Q: The target is a winged helix-turn-helix domain-containing protein from Planctomycetota, possibly just one domain of it: MTPNHRSNDPPTSAMAGRDMESSGLARMQRGRCLRAVIETPGLTAREIEDRTEVKAHKRLPELRQSGLVVNGPARVCRISGRRAMTWLPAKHATTSRGDCA

The starting binder is a nanobody, numbered sequentially along its chain: QVQLVESGGGLVRTGGSLRLSCAASGSLSRGLVFKWYRQAPGLQREWIATIYDNGFTLYASSVEGRFTGSRENEETVYLYLNNLEPEDTAVYYCEVIDVDTLKKYWGQGTQVTVSS

Predicted complex (target, then binder):
């Protein structure tokens, strides 16, 4: 586990030497984060990082801004033990099951 | 350059069914999320469905149970419109969101007209 990354991040030295691939890495990370939210709604960012080994704290806000995910109720994170927001697939609009404008 | 083509619209009687399709092409990644909207004359565009990149689909309450979205492949989705009523008359639009670039693209729309 590297000290400057979330737990379970891959080793970093080869990746650091490939800065020109960082945009490709971010693209893969967004897809992995989105998939995790869709398949298992209601995870925290740290729980998503743990199962996907990607930087979910950076990727999830980007997905939220694009309208692909939303936050759900906060709860105690099973990895960190601290309260954190959860993440859900985005429905637009209403407060019911089909909450969309 | 990215292009979206909706098709499958037309004239149908009340109670009828249609299958709409949306096909994306061009410089797109593989992580595409499709959304369907519709717009009746004089009204605001209404979101009706989202088809995520793994095929998981969400619906607006106004169409849930009657409309079904499905994913044919990474670049093509369908929207099955069942038990259509005159109130479903609208231009139906497809939006695609490229998860990798976060760019959004719209199609030109396909007309659905439901007669009584």
């Amino acid at each position: 586990m590297t000290p400057n990354h979330r737990s379970n991040d891959p080793p970093t030295s080869a990746m650091a030497g490939r800065d020109m691939e960082s945009s490709g890495l971010a693209r893969m990370q967004r897809g992995r984060c989105l998939r995790a939210v869709i398949e298992t709604p209601g995870l925290t960012a740290r729980e998503i990082e743990d199962r996907t080994e990607v930087k979910a704290h950076k990727r999830l806000p980007e997905l939220r801004q694009s309208g692909l995910v939303v936050n759900g109720p906060a709860r105690v994170c099973r990895i960190s033990g601290r309260r954190a927001m959860t993440w859900l697939p985005a429905k637009h609009a209403t407060t019911s099951r089909g909450d969309c404008a | 350059q990215v292009q979206l083509v909706e098709s499958g619209g037309g004239l149908v009687r009340t109670g009828g069914s249609l299958r709409l399709s949306c096909a994306a092409s061009g410089s797109l990644s593989r992580g595409l999320v499709f959304k369907w909207y519709r717009q009746a004359p004089g009204l605001q565009r209404e979101w009706i469905a989202t088809i995520y990149d793994n095929g998981f689909t969400l619906y607006a309450s106004s169409v849930e149970g009657r409309f079904t979205g499905s994913r044919e492949n990474e670049e093509t989705v369908y929207l099955y419109l069942n038990n259509l009523e005159p109130e479903d008359t609208a231009v139906y639009y497809c939006e695609v969101i490229d998860v990798d670039t976060l760019k959004k693209y719209w199609g030109q729309g396909t007309q659905v007209t439901v007669s009584s």

Where do they meet?

A: The nanobody's CDR2 lies against the target's Leu34, Arg35, Ile38 and Pro89, while CDR3 reaches Arg27, Arg30, Glu62 and Ser66. All three CDRs touch the target's loop residue Leu68. Structures and binding effects here are computed rather than measured, so experiments could disagree. Each variant is compared with the reference, the best design so far.

Q: What does p.Phe56Leu do in CDR2?

A: The variant is predicted to bind more tightly and becomes the reference. Phenylalanine rests against the target's Ile38 and Pro89, whereas leucine here touches only Ile38. Losing a contact does not explain a gain, but a smaller hydrophobic side chain may fit more comfortably.

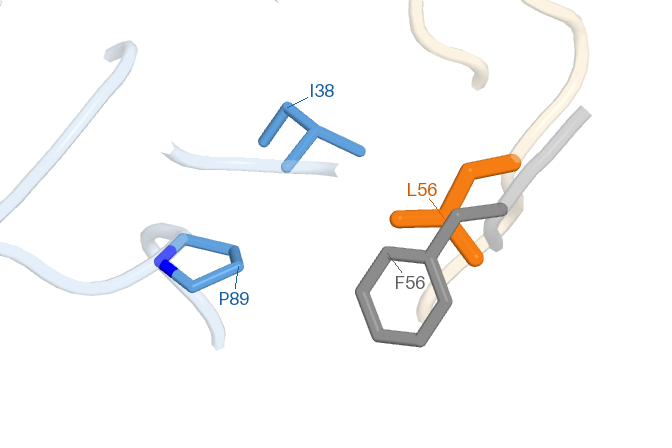
The p.Phe56Leu substitution beside target Ile38 and Pro89, with the old side chain gray, the new one orange and target residues blue. Throughout, dashed lines are the polar contacts of just the one model drawn; some don't hold up in repeat predictions, and the text doesn't count them.

Q: What about p.Asn54Asp, in the same loop?

A: It is a poorer predicted binder. Asparagine lies against the target's Arg35, but aspartate forms no salt bridge there and only grazes Ile38. In CDR3, Ile97 gains contact with target Ser66, while Val99 loses its packing and backbone hydrogen bond to target Arg30. An unpaired charge and that lost bond may both cost something.

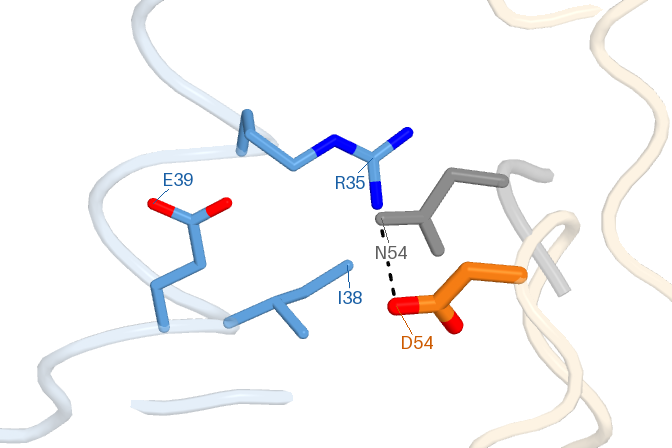
The p.Asn54Asp substitution with target Arg35, Ile38 and Glu39.

Q: How does p.Tyr52Arg fare?

A: Predicted binding is far weaker. This CDR2 tyrosine nestles against the target's Leu34, Ile38 and Pro89 and hydrogen-bonds to the backbone of Leu68 and Ala90. With arginine, the complex cannot be placed reliably. A flexible, charged chain is probably a poor replacement for a ring among hydrophobic neighbours.

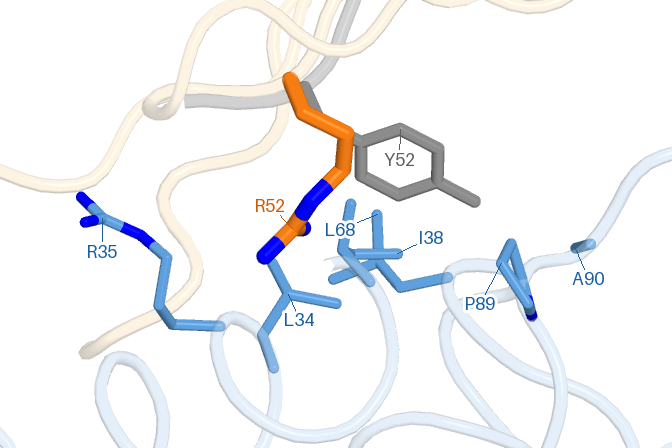
The p.Tyr52Arg variant overlaid on the reference pose, with target Leu34, Arg35, Ile38, Leu68, Pro89 and Ala90.

Q: And p.Leu56Trp?

A: This variant is far inferior by the score. Tryptophan keeps leucine's contact with target Ile38 and extends to Glu39, but the binder's Asn54 comes away from target Arg35. The large ring may be more than this spot comfortably holds.

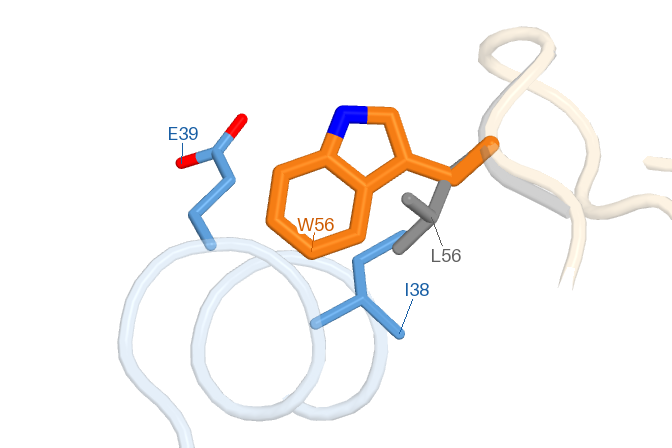
The p.Leu56Trp substitution near target Ile38 and Glu39, with the old binder overlaid on the new pose.

Q: Further along CDR2, what comes of p.Leu58Asn?

A: The nanobody is predicted to bind more weakly. Leucine leans on the target's Pro89 and Lys91, and asparagine trades both for a hydrogen bond to the Ala90 backbone. An amide already bonds well with water, so the new bond may not repay the lost packing.

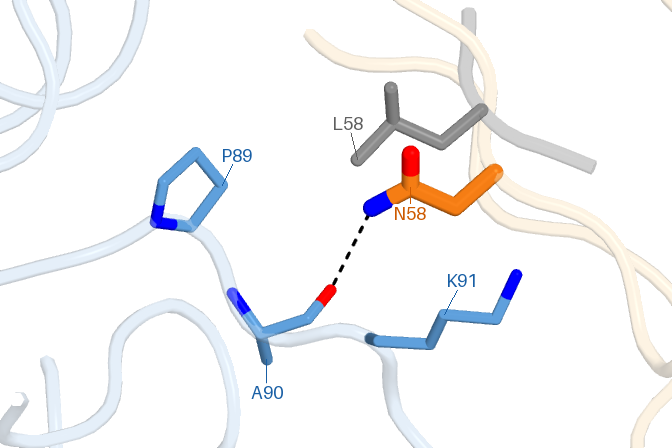
The p.Leu58Asn substitution with target Pro89, Ala90 and Lys91.

Q: What happens with p.Asn54Pro?

A: Predicted binding is essentially unchanged, and the reference stays. Position 54 shifts its contact from target Arg35 to Ile38, and the binder's Leu56 picks up target Pro89. The loop seems to tolerate proline's rigid ring, and asparagine's contact with Arg35 looks replaceable.

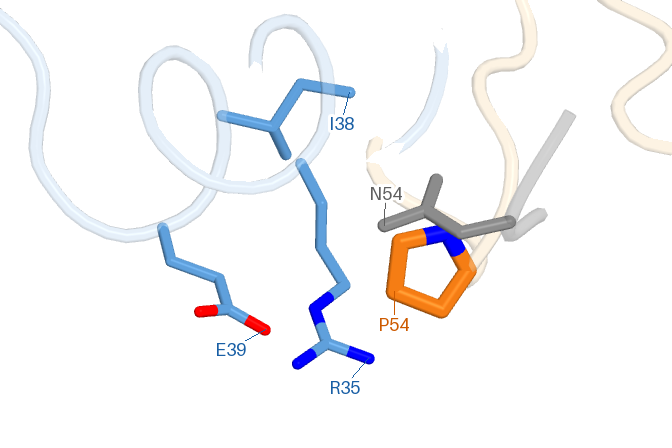
The p.Asn54Pro substitution with target Arg35, Ile38 and Glu39.

Q: In CDR1, what is the effect of p.Gly31Asn?

A: It gives a better predicted binder, which becomes the reference and keeps Leu56. Neither glycine nor asparagine holds a lasting contact with the target, and the binder's Asn54 leaves target Arg35. The contacts do not account for the gain, though replacing a flexible glycine might steady the loop.

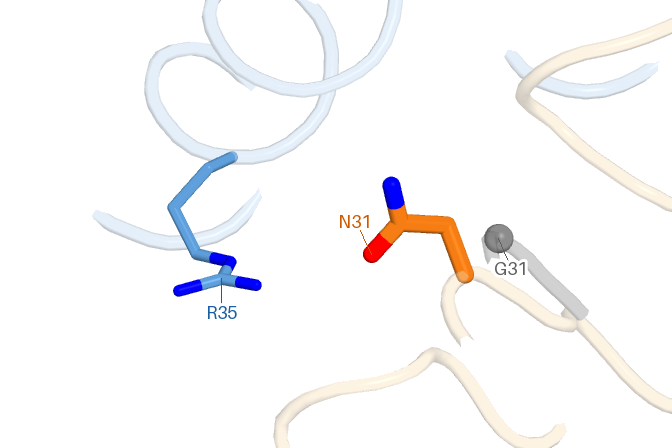
The binder's p.Gly31Asn substitution with target Arg35.

Q: What if p.Leu56Phe restores the original residue in this background?

A: The variant is inferior by the score. In the current reference, Leu56 touches both Ile38 and Pro89 of the target. Phenylalanine does too, but the binder's Asn54 loses the contact it now has with Ile38. The ring may crowd its neighbour without adding anything useful.

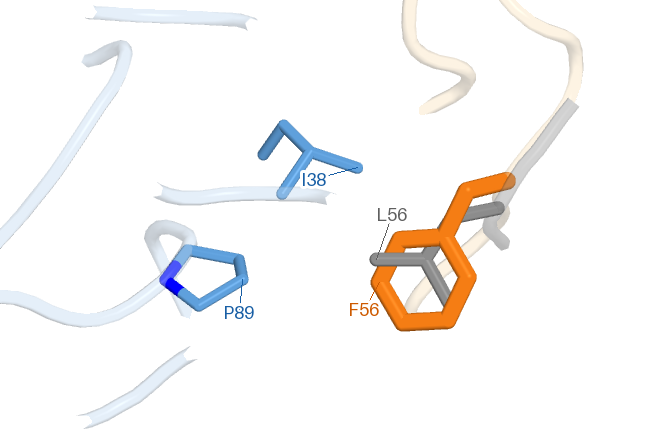
The p.Leu56Phe substitution with target Ile38 and Pro89.

Q: How does p.Tyr52His compare?

A: Weaker binding is predicted. Histidine retains only target Ile38, giving up Leu34, Pro89 and both backbone hydrogen bonds. It is aromatic, but shorter and more polar than tyrosine, and apparently cannot span the hydrophobic patch to reach the backbone beyond.

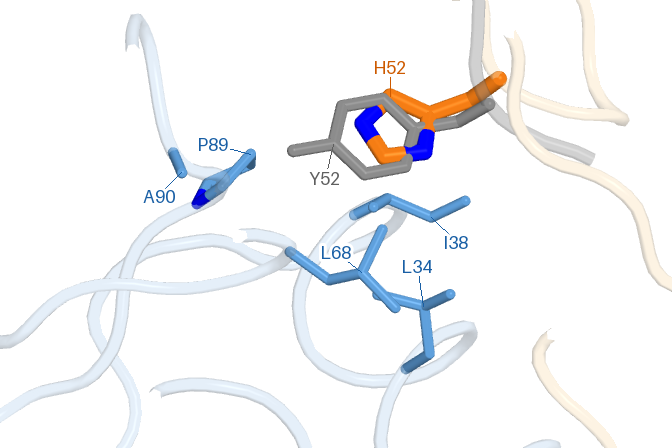
The p.Tyr52His substitution with target Leu34, Ile38, Leu68, Pro89 and Ala90.

Q: In CDR3, what does p.Ile97Tyr do?

A: It makes a much poorer predicted binder. Isoleucine sits against target Leu68. Tyrosine keeps that contact and also touches and hydrogen-bonds to Ser66, but the binder's Lys104 loses both its packing on that serine and its bond to the serine's backbone. The bulky ring seems to displace an existing partner.

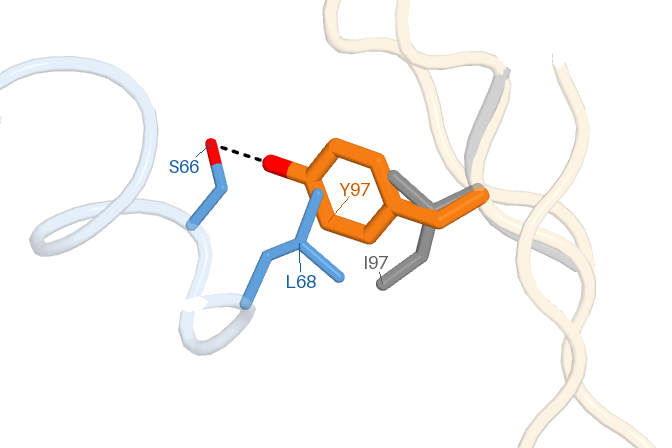
The p.Ile97Tyr substitution near target Ser66 and Leu68, with the old binder overlaid on the new pose.

Q: And p.Leu102Pro, in the same loop?

A: This one is predicted to bind far more weakly. Leucine lies against the target's Arg30 and Glu62, whereas proline just brushes Ser66. The binder's Val99 stops packing against Arg30, though it gains target Leu68, and framework Glu46 meets target Thr94. Proline has less reach and no backbone NH, so it may both remove packing and reshape CDR3.

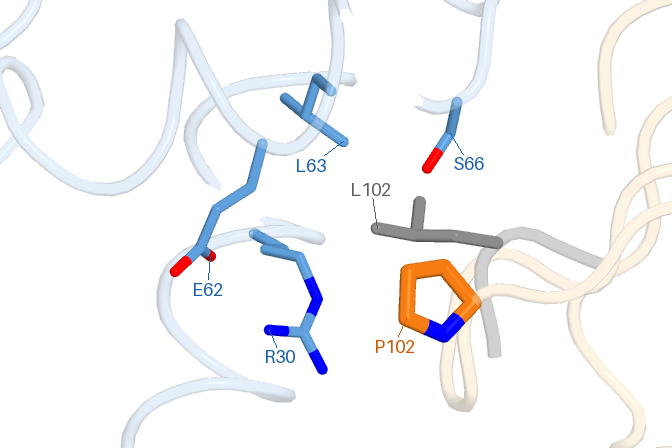
The p.Leu102Pro substitution with target Arg30, Glu62, Leu63 and Ser66.

Q: What about p.Ile97Leu?

A: By the score, it is inferior. Leucine keeps target Leu68 and adds Ser66, and the binder's Tyr52 also gains packing on Leu68, but Leu102 parts from target Glu62. The two isomers differ in where they branch, so shape probably matters here as well as hydrophobicity.

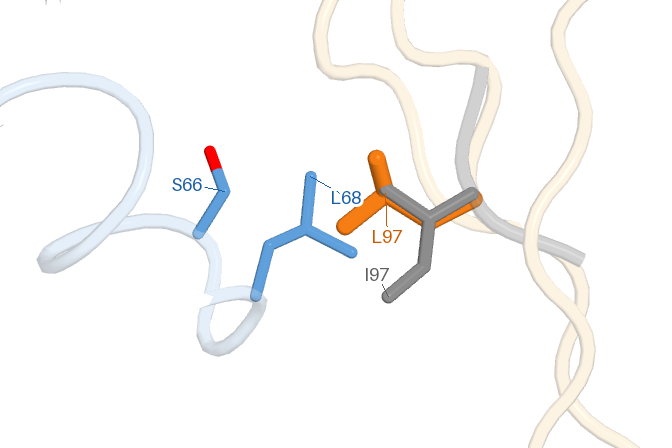
The p.Ile97Leu substitution with target Ser66 and Leu68.

Q: Back in CDR2, how does p.Leu56Asp fare?

A: The result is a poorer predicted binder. Aspartate keeps target Ile38 but loses Pro89, and the binder's Asn54 slips off Ile38. A carboxylate is costly to shield from water, and these nonpolar target side chains presumably offer little in return.

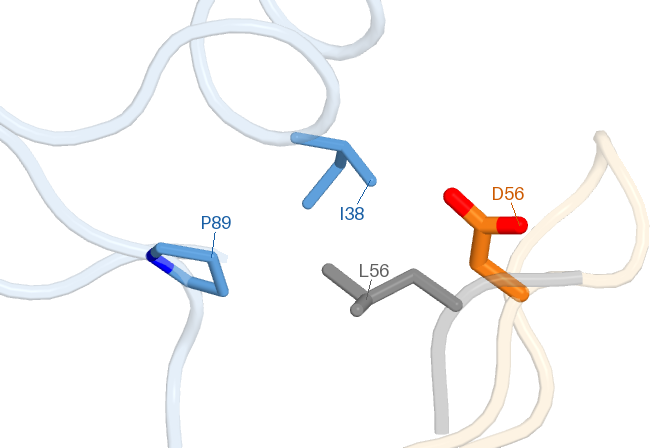
The p.Leu56Asp substitution with target Ile38 and Pro89.

Q: What follows from p.Ile97Pro?

A: Binding is predicted to be much weaker. Proline keeps target Leu68 and adds Ser66, but the binder's Val99 loses target Leu34, and Lys104 loses its hydrogen bond to the Ser66 backbone. Constraining the chain here may misplace the rest of CDR3.

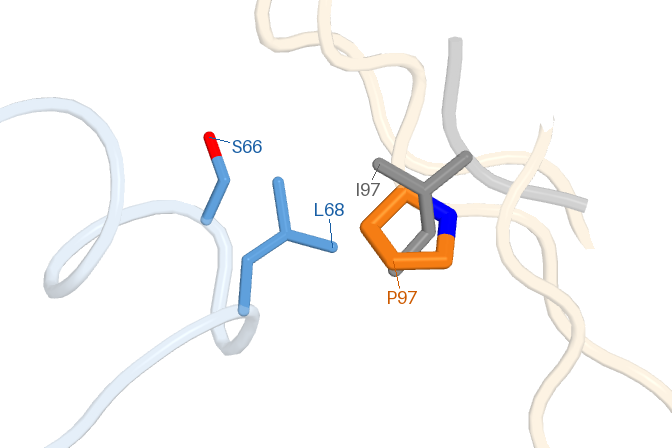
The p.Ile97Pro substitution with target Ser66 and Leu68.

Q: And p.Ile97Arg?

A: It is far inferior by the score. No dependable arrangement of the complex emerges, so its contacts cannot be described. A long, charged side chain plausibly fits badly where compact isoleucine meets the target's Leu68.

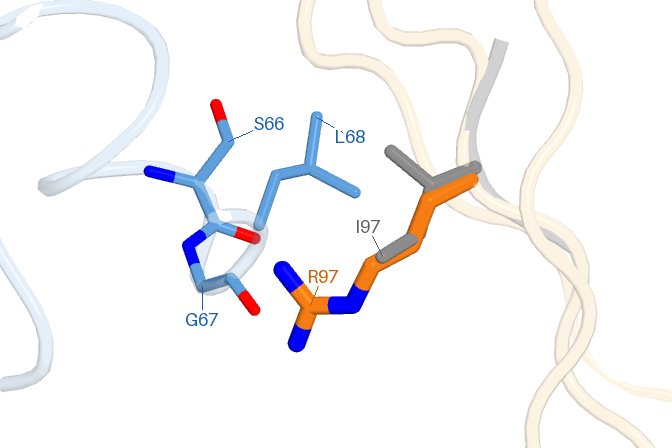
The p.Ile97Arg variant overlaid on the reference pose, with target Ser66, Gly67 and Leu68.

Q: What does p.Asp53Met do in CDR2?

A: The variant is predicted to bind more tightly and becomes the reference. Aspartate forms a salt bridge with target Arg35. Methionine gives that up and settles against Leu34, Arg35 and Ile38, while the binder's Asn31 gains a hydrogen bond to Arg35. The likely reading is that covering this helix face, with the arginine still given a polar partner, outweighs the charge pair.

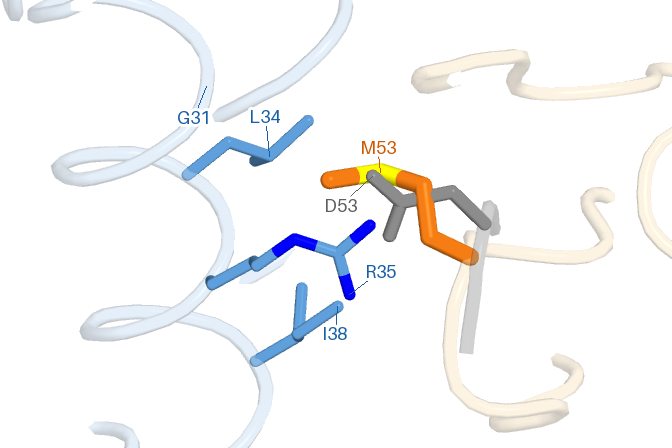
The p.Asp53Met substitution with target Gly31, Leu34, Arg35 and Ile38.

Q: Which design is best overall?

A: The one combining p.Gly31Asn, p.Asp53Met and p.Phe56Leu. It is a far better predicted binder than the start, and its interface is modelled with confidence.

Its sequence is: QVQLVESGGGLVRTGGSLRLSCAASGSLSRNLVFKWYRQAPGLQREWIATIYMNGLTLYASSVEGRFTGSRENEETVYLYLNNLEPEDTAVYYCEVIDVDTLKKYWGQGTQVTVSS

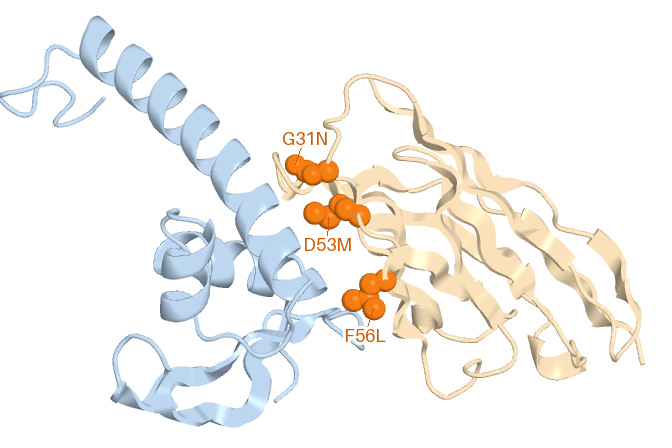
The whole final complex, with the target pale blue, the binder pale orange and side chains that differ from the start as orange spheres.

Q: What does this target want from a binder?

A: The predictions favor well-fitted hydrophobic cover over the target's Leu34, Ile38 and Pro89. On the binder, that means tyrosine at 52, whose ring packs while it hydrogen-bonds to the target backbone, flexible methionine at 53, and medium-sized leucines at 56 and 58. Asparagine is preferred to glycine at 31, and position 54 accepts asparagine or proline.

In CDR3, they favor branched Ile97 against target Leu68 and Leu102 against target Arg30 and Glu62. They also appear to favor keeping the binder's Val99 and Asp100 bonded through their backbones to Arg30, and Lys104 bonded to the backbone of target Ser66.

The predictions argue against arginine at 52 or 97, histidine at 52, aspartate at 53, 54 or 56, bulky aromatic rings at 56 or 97, and proline at 97 or 102. An added hydrogen bond is no guarantee of tighter predicted binding when it costs existing contacts, as with asparagine at 58 and tyrosine at 97.